The target was a bacterial nuclear transport factor 2 family protein: MQADEAAIVATLDTKYQAAVKANDAAGMAAILADDFILVTGRGKAFTKQDLLEQARTKATIYEKQDELEQKVRLYGNTAVVTALLWEKGVADGKPFDKKLWFSDTYVKTPAGWKYVFGQASLALPE
The starting binder was a nanobody: QVQLQESGGGLVQPGGSLRLSCAASGTILRLYTNGWYRQAPGKERELVASILPGGSTNYAESVEGRFTISRDNVKNTLYLQMNSLKPEDTAMYYCRDFIHDSWGQGTQVTVSS

Predicted starting complex, target first:
């Protein structure tokens, strides 16, 4: 049922952001596709292994990693999640508190839905 | 520990309305996807409505236009407003908190003349 698939993908993306917040590399790895790519608002590309290493080393300590205004659109075995991400925490001793729009693309595989591609925007102006 | 308690079911005539409630503890409903499922005798549970953290809603085709899912973030309570009820809507209705894979005990809705 299409409504059920949207709820499943929405929940996976929420779990993924919770895993990022917790620097839980195993939780992230369970959701990320092996060939995953994130492209940031500055145009830098990160692989699955890059993101897992950032979690393992605790490169950022998060207070907030919340999806505001989350929406899911289904296209057969592909789903696109959009949301306004609120991030707050400390990186390299400096606090940050910012919001940015992103889209996350999921593909349904025999093993379930996997997060295959993310595109983040630059942070919203104050 | 997540606990979900449904209420508001009952016997109603075709064309009538009911409002189901699901009070939650141990979770904050607005942070997650929540939904209402139903199970008629001899059938599998089916999702009838869901609401995402951003407030987007989805409905099964069989209930679209008649049912409305909503959430009261102050009371931490999920609702299902059911209008224009049909005998086919007769079922046990359950709320679900997807991230914890948690279910309530159910509330019976019976639509009969």
């Amino acid at each position: 049922m299409q409504a059920d698939e949207a709820a499943i993908v929405a929940t996976l993306d929420t779990k993924y952001q919770a895993a990022v917040k917790a620097n839980d590399a195993a939780g992230m790895a369970a959701i990320l596709a092996d060939d995953f790519i994130l492209v940031t608002g500055r145009g830098k590309a990160f692989t699955k292994q890059d993101l897992l290493e950032q979690a393992r080393t605790k490169a950022t300590i998060y207070e907030k990693q919340d999806e505001l205004e989350q929406k899911v659109r289904l296209y057969g075995n592909t789903a696109v999640v959009t949301a306004l991400l609120w991030e707050k925490g400390v990186a390299d001793g400096k606090p940050f508190d910012k919001k940015l729009w992103f889209s996350d693309t999921y593909v349904k595989t025999p093993a379930g839905w996997k997060y295959v591609f993310g595109q983040a925007s630059l942070a919203l102006p104050e | 520990q997540v606990q979900l308690q449904e209420s508001g079911g009952g016997l109603v005539q075709p064309g009538g309305s009911l409002r189901l409630s699901c009070a939650a503890s141990g979770t904050i409903l607005r942070l997650y996807t929540n939904g209402w499922y139903r199970q008629a005798p001899g059938k599998e549970r089916e999702l009838v409505a869901s609401i995402l953290p951003g407030g987007s809603t989805n409905y099964a085709e069989s209930v679209e236009g008649r049912f409305t899912i909503s959430r009261d973030n102050v009371k931490n309570t999920l609702y299902l407003q059911m209008n224009s009820l049909k005998p086919e809507d007769t079922a046990m209705y359950y709320c679900r908190d997807f991230i914890h894979d948690s279910w309530g005990q159910g509330t019976q809705v019976t639509v009969s003349s």
All the complexes and binding outcomes described here were computed by a model; none was measured in an experiment.

Step 1 tested G54S, a single mutation in CDR2 of the nanobody (both chains are numbered sequentially from the first residue shown). It was inferior by the score, and the parent sequence stayed as it was. Gly54 had only grazed the target's Glu69 and Gln70, which lie on a strand. With Ser54 the model no longer placed the nanobody with confidence, so no new contacts could be read. One possible reason is that even a small side chain was unwelcome where glycine had none.

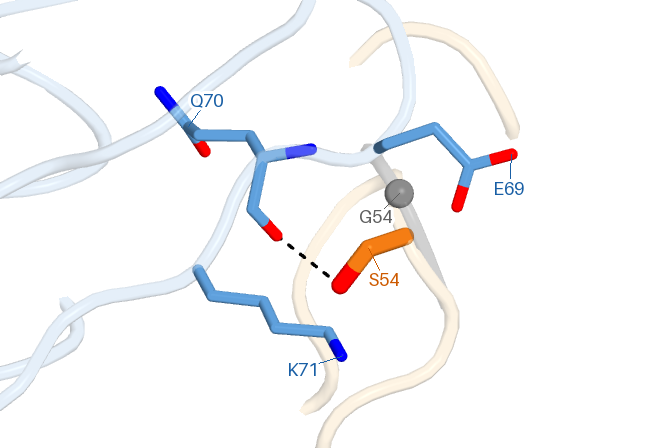
Close-up of G54S, with the old side chain in gray, the new one in orange and the target's Glu69, Gln70 and Lys71 in blue. Dashes in these pictures mark polar contacts in a single prediction; the text follows the consensus of the predictions, so the two can differ.

Step 2 combined L31N/L52Y/S56Y/N58R, one mutation in CDR1 and three in CDR2. Predicted binding was greatly reduced, and the parent sequence was kept. In the parent, Leu52 lay against the target's Ala10, Lys71 and Val72, and Asn58 touched Ala3. Leu31 and Ser56 made only slight contact, with Thr14 and with Gln70 and Lys71 respectively. None of these contacts could be confirmed in the variant, which had no reliable placement. Polar or bulkier groups may have suited this largely apolar contact area poorly, but the four changes cannot be separated.

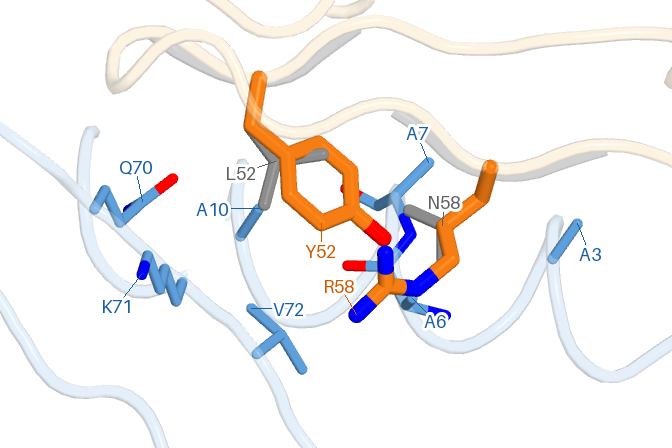
Close-up of L52Y and N58R, laid onto the earlier design's pose, with the target's Ala3, Ala6, Ala7, Ala10, Gln70, Lys71 and Val72.

Step 3 combined L52M/P53L/G54A/S56T, all within CDR2. The variant was predicted to bind far more weakly, so it was not carried forward. It replaced Leu52, the main CDR2 contact, along with three neighbors that only brushed the target: Pro53 near Thr14, Glu67 and Gln70, Gly54 near Glu69 and Gln70, and Ser56 near Gln70 and Lys71. The model again gave no dependable pose. Because methionine and leucine are both apolar, loss of hydrophobic character at position 52 does not explain the result, and no single mutation can be blamed.

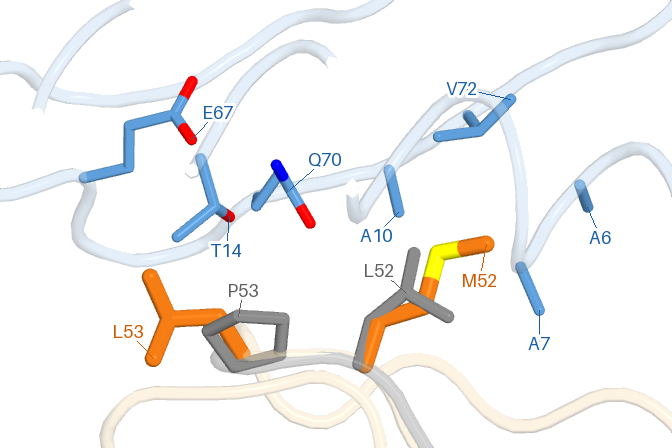
Close-up of L52M and P53L, laid onto the earlier design's pose, with the target's Ala6, Ala7, Ala10, Thr14, Glu67, Gln70 and Val72.

Step 4 tested I99L in CDR3. This mutation was expected to hurt binding badly, and the parent sequence did not change. Ile99 had rested against the target's Lys15, a helix residue; with Leu99, the position of the nanobody became uncertain. Isoleucine and leucine are equally apolar and have the same number of atoms, differing only in where the side chain branches. The contacts do not explain so large a loss.

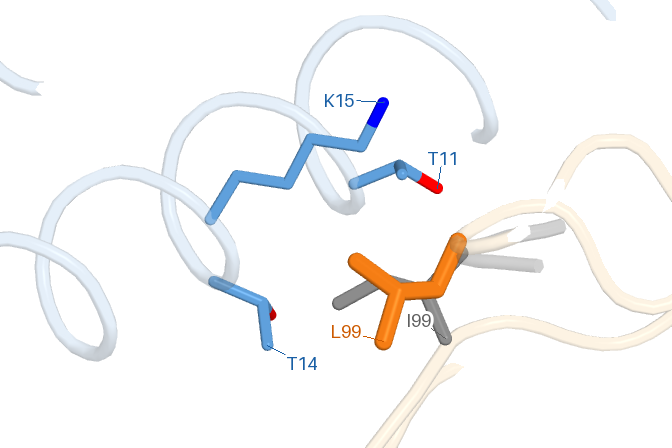
Close-up of I99L, with the target's Thr11, Thr14 and Lys15.

Step 5 tested S50M in CDR2. It was superior by the score and became the new parent sequence. Ser50 had only skimmed the target's Ala3 and Ala7, whereas Met50 lay firmly against Ala6 and Ala7. Gly54 also gained a backbone-to-backbone hydrogen bond with the target's Leu68, while Thr33 lost its contact with Ala7. The gain may reflect the longer, apolar side chain covering more of the alanine-rich helix.

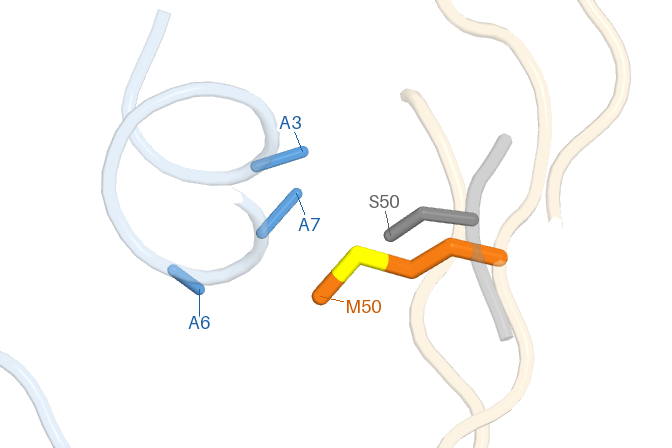
Close-up of S50M, with the target's Ala3, Ala6 and Ala7.

Step 6 tested P53V, next to Gly54 in CDR2. The mutation was predicted to stabilize the complex, and it joined S50M in the parent sequence. Pro53 had contacted the target's Gln70 and shared a backbone-to-backbone hydrogen bond with it. Val53 kept that bond and placed its side chain against Leu68. Elsewhere, Thr33 regained Ala7, Tyr37 made closer contact with Asp4, and Ile99 reached Thr11. A plausible reason for the gain is the match between two apolar side chains, Val53 and the target's Leu68.

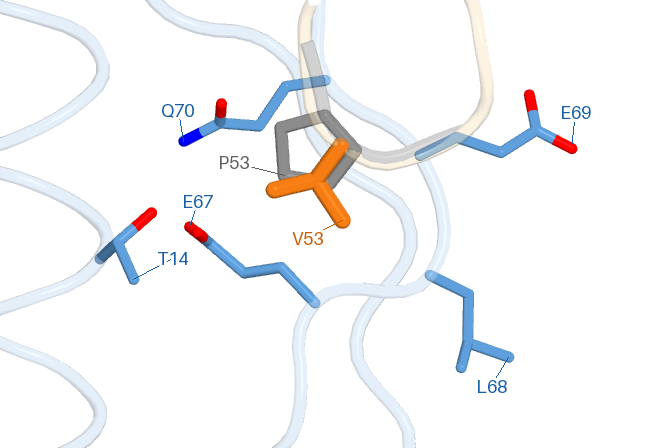
Close-up of P53V, with the target's Thr14, Glu67, Leu68, Glu69 and Gln70.

Step 7 tested G54L, again at the CDR2 glycine. Predicted binding was much reduced, and the parent sequence was retained. Gly54 now sat lightly beside the target's Leu68 and Glu69. Leucine could in principle have added apolar contact with Leu68, but the model found no trustworthy arrangement for the variant. As with serine at this position, the likeliest explanation is that there was little room for a side chain, and leucine is larger still.

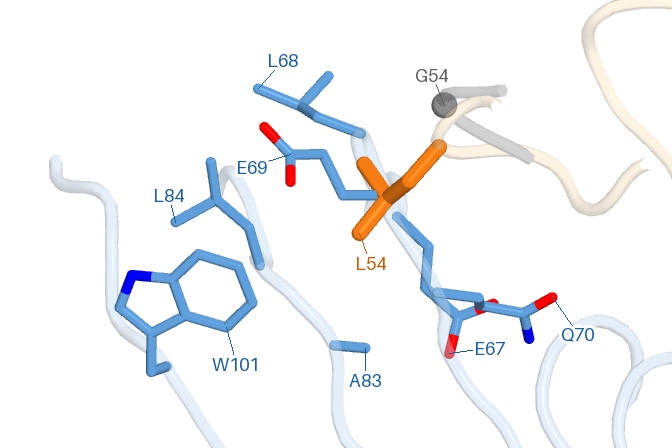
Close-up of G54L, laid onto the earlier design's pose, with the target's Glu67, Leu68, Glu69, Gln70, Ala83, Leu84 and Trp101.

Step 8 tested I99F in CDR3. This variant was predicted to bind more tightly than the parent sequence and replaced it. Ile99 had touched the target's Thr11 and Lys15. Phe99 kept Lys15, gave up Thr11, and added Thr14 and Ala18, so its contacts extended further along the helix. The larger aromatic side chain probably helped by covering more of this surface, including the aliphatic part of the lysine.

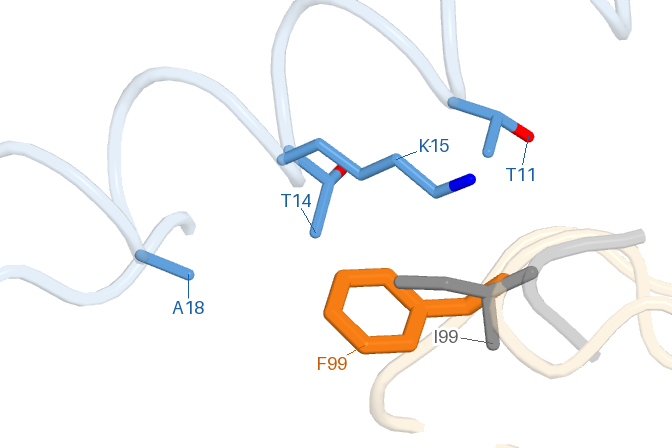
Close-up of I99F, with the target's Thr11, Thr14, Lys15 and Ala18.

Step 9 tested N58I in CDR2. Predicted binding was essentially unchanged, so the mutation was not adopted. Asn58 had no steady contact with the target in this parent sequence, while Ile58 lay against Ala3. At the same time, Thr33 lost its contact with Ala7. The new apolar contact and the lost one may have roughly offset each other.

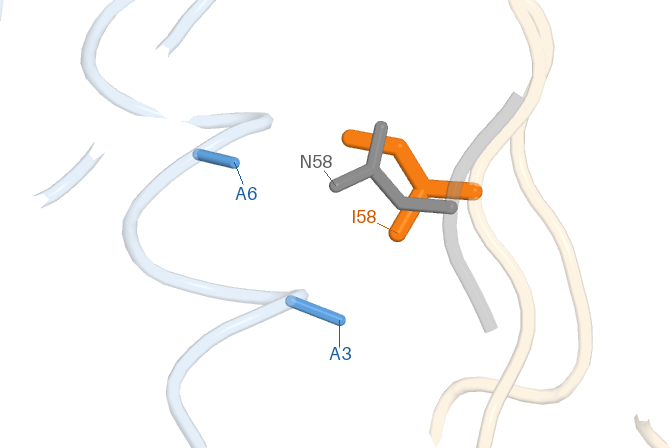
Close-up of N58I, with the target's Ala3 and Ala6.

Step 10 combined L31F/T33H/L52M/F98Y, spread over all three CDRs. The set was predicted to destabilize the complex strongly, and the parent sequence stood. Three of the replaced residues held real contacts with the target: Thr33 with Ala7, Leu52 with Gln70, and Phe98 with Ala7 and Thr11. Leu31 only brushed Thr14. The model could not settle on a pose for the variant. The added polar groups at positions 33 and 98 may have been costly beside Ala7, though the combination does not isolate them.

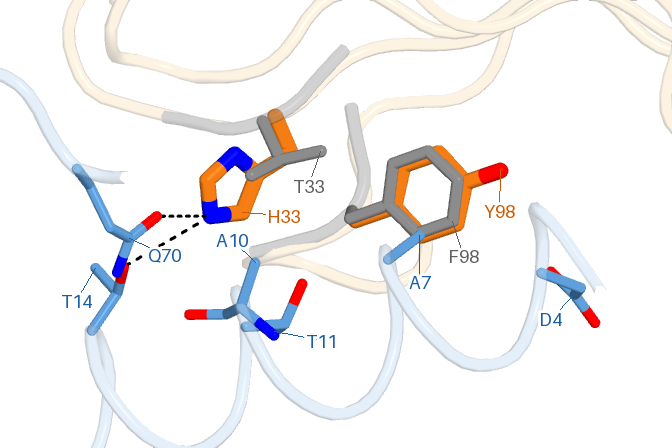
Close-up of T33H and F98Y, with the target's Asp4, Ala7, Ala10, Thr11, Thr14 and Gln70.

Step 11 combined L31A/Y32F/V53F/G54A in CDR1 and CDR2. It was far inferior by the score and was set aside. In the parent sequence, Val53 lay against the target's Glu67 and Leu68 and kept its backbone bond with Gln70; Gly54 sat close to Leu68 and Glu69. Leu31 and Tyr32 had only faint contact with Thr14. The variant had no well-defined placement. Extra bulk at positions 53 and 54 is one possible cause, but the CDR1 changes came with it.

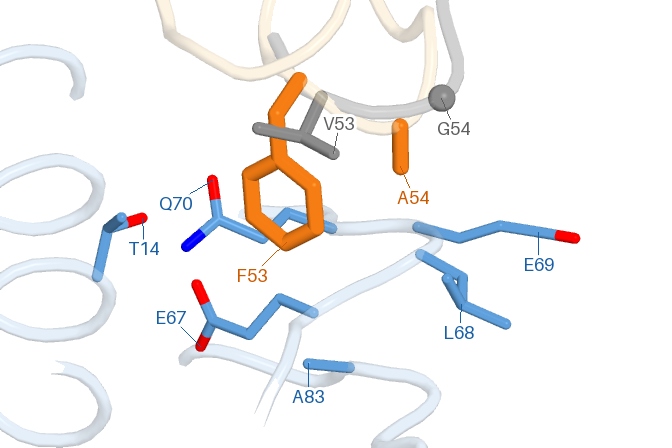
Close-up of V53F and G54A, laid onto the earlier design's pose, with the target's Thr14, Glu67, Leu68, Glu69, Gln70 and Ala83.

Step 12 combined L31Y/S56Y/F98H/F99D. Predicted binding fell sharply, and the parent sequence was unchanged. Both CDR3 phenylalanines were replaced: Phe98, which contacted the target's Ala7 and Thr11, and Phe99, which contacted Thr14, Lys15 and Ala18. An aspartate at position 99 might have been expected to attract Lys15, but no confident complex formed in which to see this. Loss of the two apolar aromatic side chains is a reasonable explanation, shared with the other two mutations.

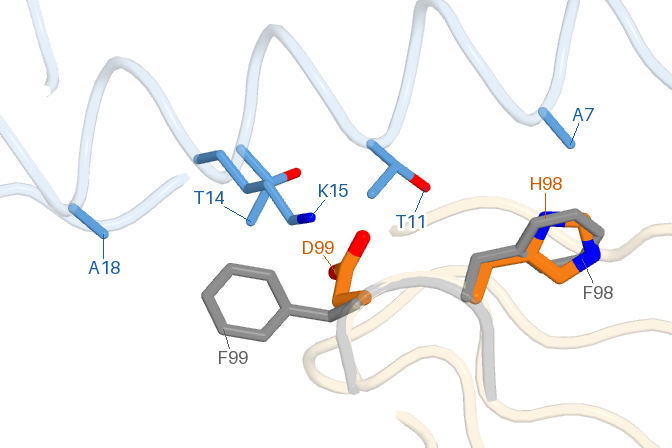
Close-up of F99D and F98H, laid onto the earlier design's pose, with the target's Ala7, Thr11, Thr14, Lys15 and Ala18.

Step 13 combined M50I/L52K/S56T/F99N. The variant was expected to bind much more weakly and was not carried forward. It altered three contacting residues at once: Met50 on the target's Ala6 and Ala7, Leu52 on Gln70, and Phe99 on Thr14, Lys15 and Ala18. Ser56 was only marginally involved. The modelled pose was unreliable. Lysine at position 52 put a positive charge near the target's Lys71, which may have contributed, but the effect of each mutation remains unknown.

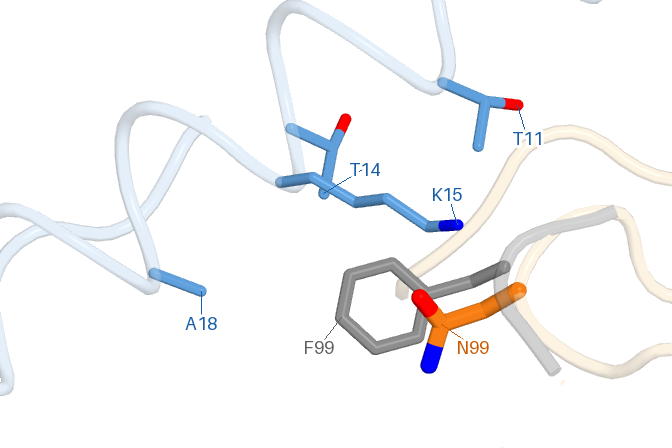
Close-up of F99N, laid onto the earlier design's pose, with the target's Thr11, Thr14, Lys15 and Ala18.

Step 14 combined M50V/V53N/G54L/F98I. These mutations were together predicted to hurt binding severely, and the parent sequence remained in place. They affected Met50 and Phe98, both in contact with the target's Ala7, as well as Val53 beside Glu67 and Leu68. The model lost its confident placement of the nanobody. G54L alone had already been strongly unfavorable, so it may account for much of this result; the other three changes cannot be judged.

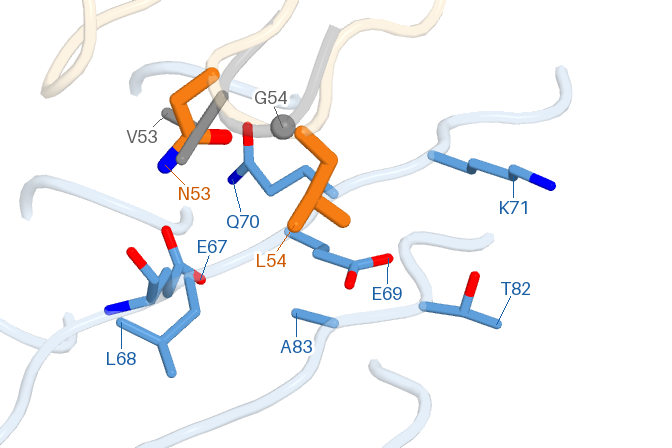
Close-up of V53N and G54L, laid onto the earlier design's pose, with the target's Glu67, Leu68, Glu69, Gln70, Lys71, Thr82 and Ala83.

Step 15 combined T33W/L52T/F98L/F99M. Its score was far inferior, and it was discarded. All four original residues contacted the target: Thr33 at Ala7, Leu52 at Gln70, Phe98 at Ala7 and Thr11, and Phe99 at Thr14, Lys15 and Ala18. No firm pose emerged. The set enlarged one side chain and shrank others across neighboring contacts, which may have upset the fit, but no one mutation stands out.

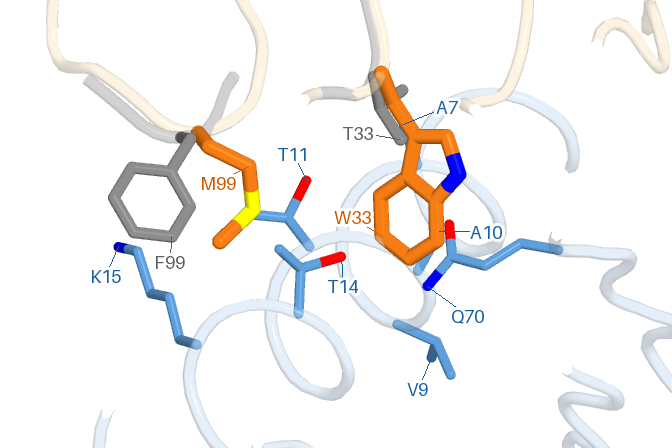
Close-up of F99M and T33W, laid onto the earlier design's pose, with the target's Ala7, Val9, Ala10, Thr11, Thr14, Lys15 and Gln70.

Step 16 combined I28T/M50A/T57A/N58I. It was predicted to stabilize the complex, and all four mutations entered the parent sequence. Ile58 now lay against the target's Ala3 and Ala6, where Asn58 had made no steady contact. Ala50 only grazed Ala7, so the contacts of Met50 were largely given up. Positions 28 and 57 did not touch the target before or after. Apolar contact from Ile58 may have compensated for the smaller residue at position 50, but N58I alone had been neutral, and the gain belongs to the set.

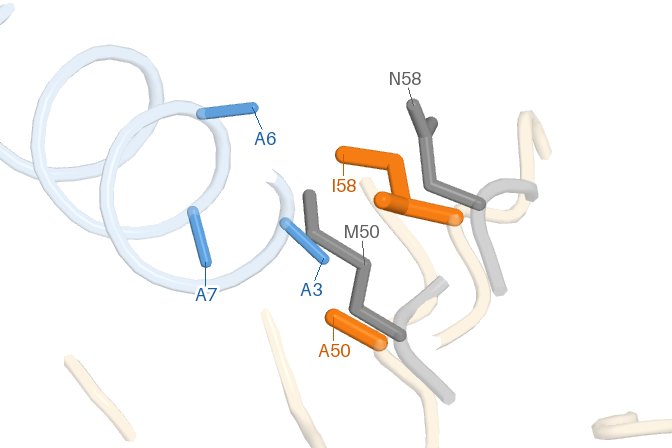
Close-up of M50A and N58I, with the target's Ala3, Ala6 and Ala7.

Step 17 combined L52G/S56T/F98L/F99Y. Predicted binding was far worse, and the parent sequence was kept. This time the contacts could be compared. Leu52 had touched the target's Ala10, Gln70, Lys71 and Val72; Gly52 touched nothing steadily, and Val53 lost Gln70. Leu98 still reached Ala7 and Thr11, Thr56 behaved like Ser56, and Tyr99 held Thr11, Thr14 and Lys15 but not Ala18. The missing side chain at position 52 was the clearest loss, although its share of the effect was not isolated.

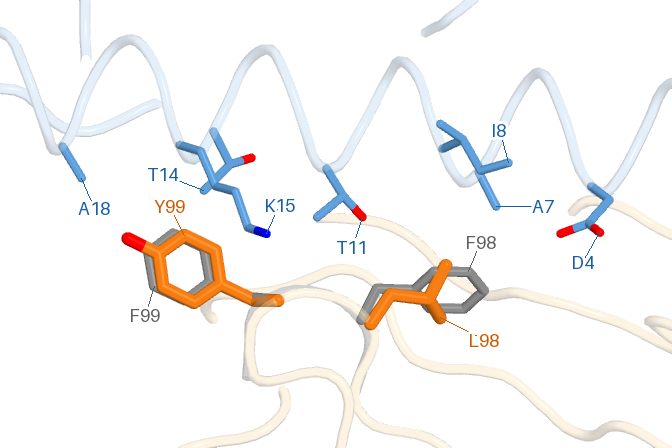
Close-up of F99Y and F98L, with the target's Asp4, Ala7, Ile8, Thr11, Thr14, Lys15 and Ala18.

Step 18 tested L52S alone. The mutation was expected to weaken binding greatly, and it was rejected. The side chain of Ser52 formed a hydrogen bond to the backbone of the target's Gln70, but the contacts of Leu52 with Ala10, Lys71 and Val72 disappeared, and Val53 again lost Gln70. The small, polar serine probably could not replace the apolar contact that leucine had supplied, even with a new hydrogen bond.

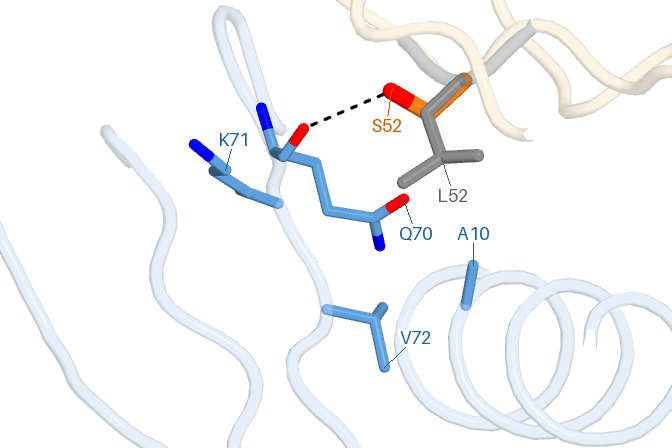
Close-up of L52S, with the target's Ala10, Gln70, Lys71 and Val72.

Step 19 tested V53Y. It was far inferior by the score, leaving the parent sequence as it was. Tyr53 kept the backbone bond with the target's Gln70 and the contact with Leu68, and it gained Glu67 while losing side-chain contact with Gln70. Ser56 also gained a hydrogen bond from its side chain to the backbone of Gln70. These contacts do not explain the large drop; the greater size of tyrosine is only a possible cause.

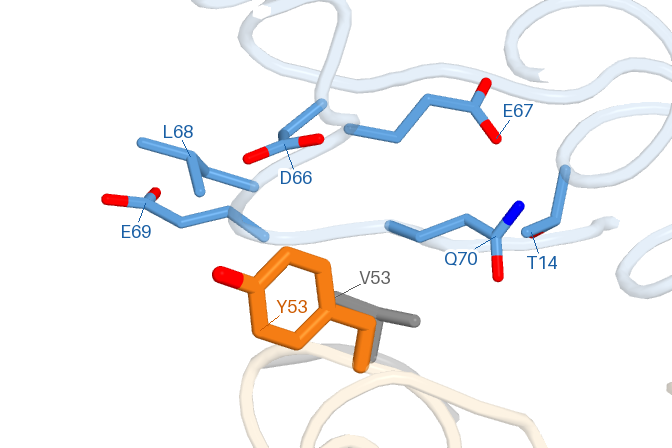
Close-up of V53Y, with the target's Thr14, Asp66, Glu67, Leu68, Glu69 and Gln70.

The best design overall was the one adopted at step 16, which carried I28T, S50A, P53V, T57A, N58I and I99F relative to the start. It was predicted to bind far more tightly than the starting nanobody, in a confidently modelled complex.
The final sequence was: QVQLQESGGGLVQPGGSLRLSCAASGTTLRLYTNGWYRQAPGKERELVAAILVGGSAIYAESVEGRFTISRDNVKNTLYLQMNSLKPEDTAMYYCRDFFHDSWGQGTQVTVSS

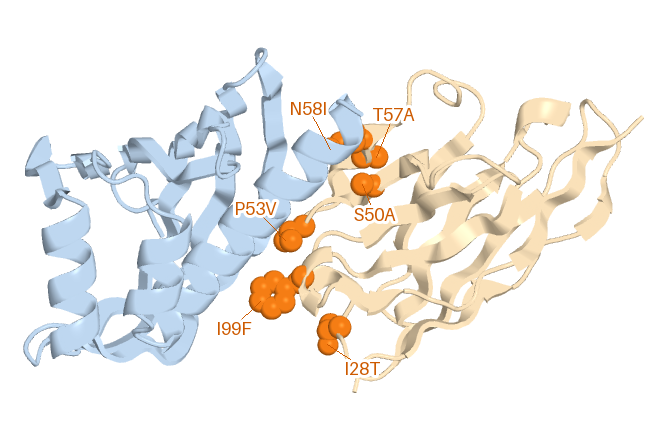
The whole final complex, with the target in pale blue, the binder in pale orange and the side chains that differ from the start shown as orange spheres.

Taken together, the predictions favored a binder that covered the target's helix residues from Ala3 to Ala18 and its strand from Glu67 to Val72 with mostly apolar side chains. Position 52 needed leucine: serine alone was strongly unfavorable, and every set that replaced this leucine also failed. Position 53 favored valine, which combined a modest apolar side chain with a backbone bond to Gln70; tyrosine was much worse. Position 54 was best left as glycine, since both serine and leucine did harm on their own.

In CDR3, position 99 favored phenylalanine over isoleucine against Thr14, Lys15 and Ala18, while leucine did badly in place of isoleucine. Polar, charged or other substitutes for Phe99 were tried only in failing sets. Phe98 and Thr33, both beside Ala7, also appeared worth keeping, but their replacements were never tested alone. Isoleucine at position 58 offered apolar contact with Ala3 and Ala6, though it helped only as part of a set. Position 50 was more ambiguous: methionine improved on serine, yet alanine was accepted in the best combination. Tyr37 and Leu47, which met Asp4 in the final model, were never varied, so their importance remains an inference from contact alone.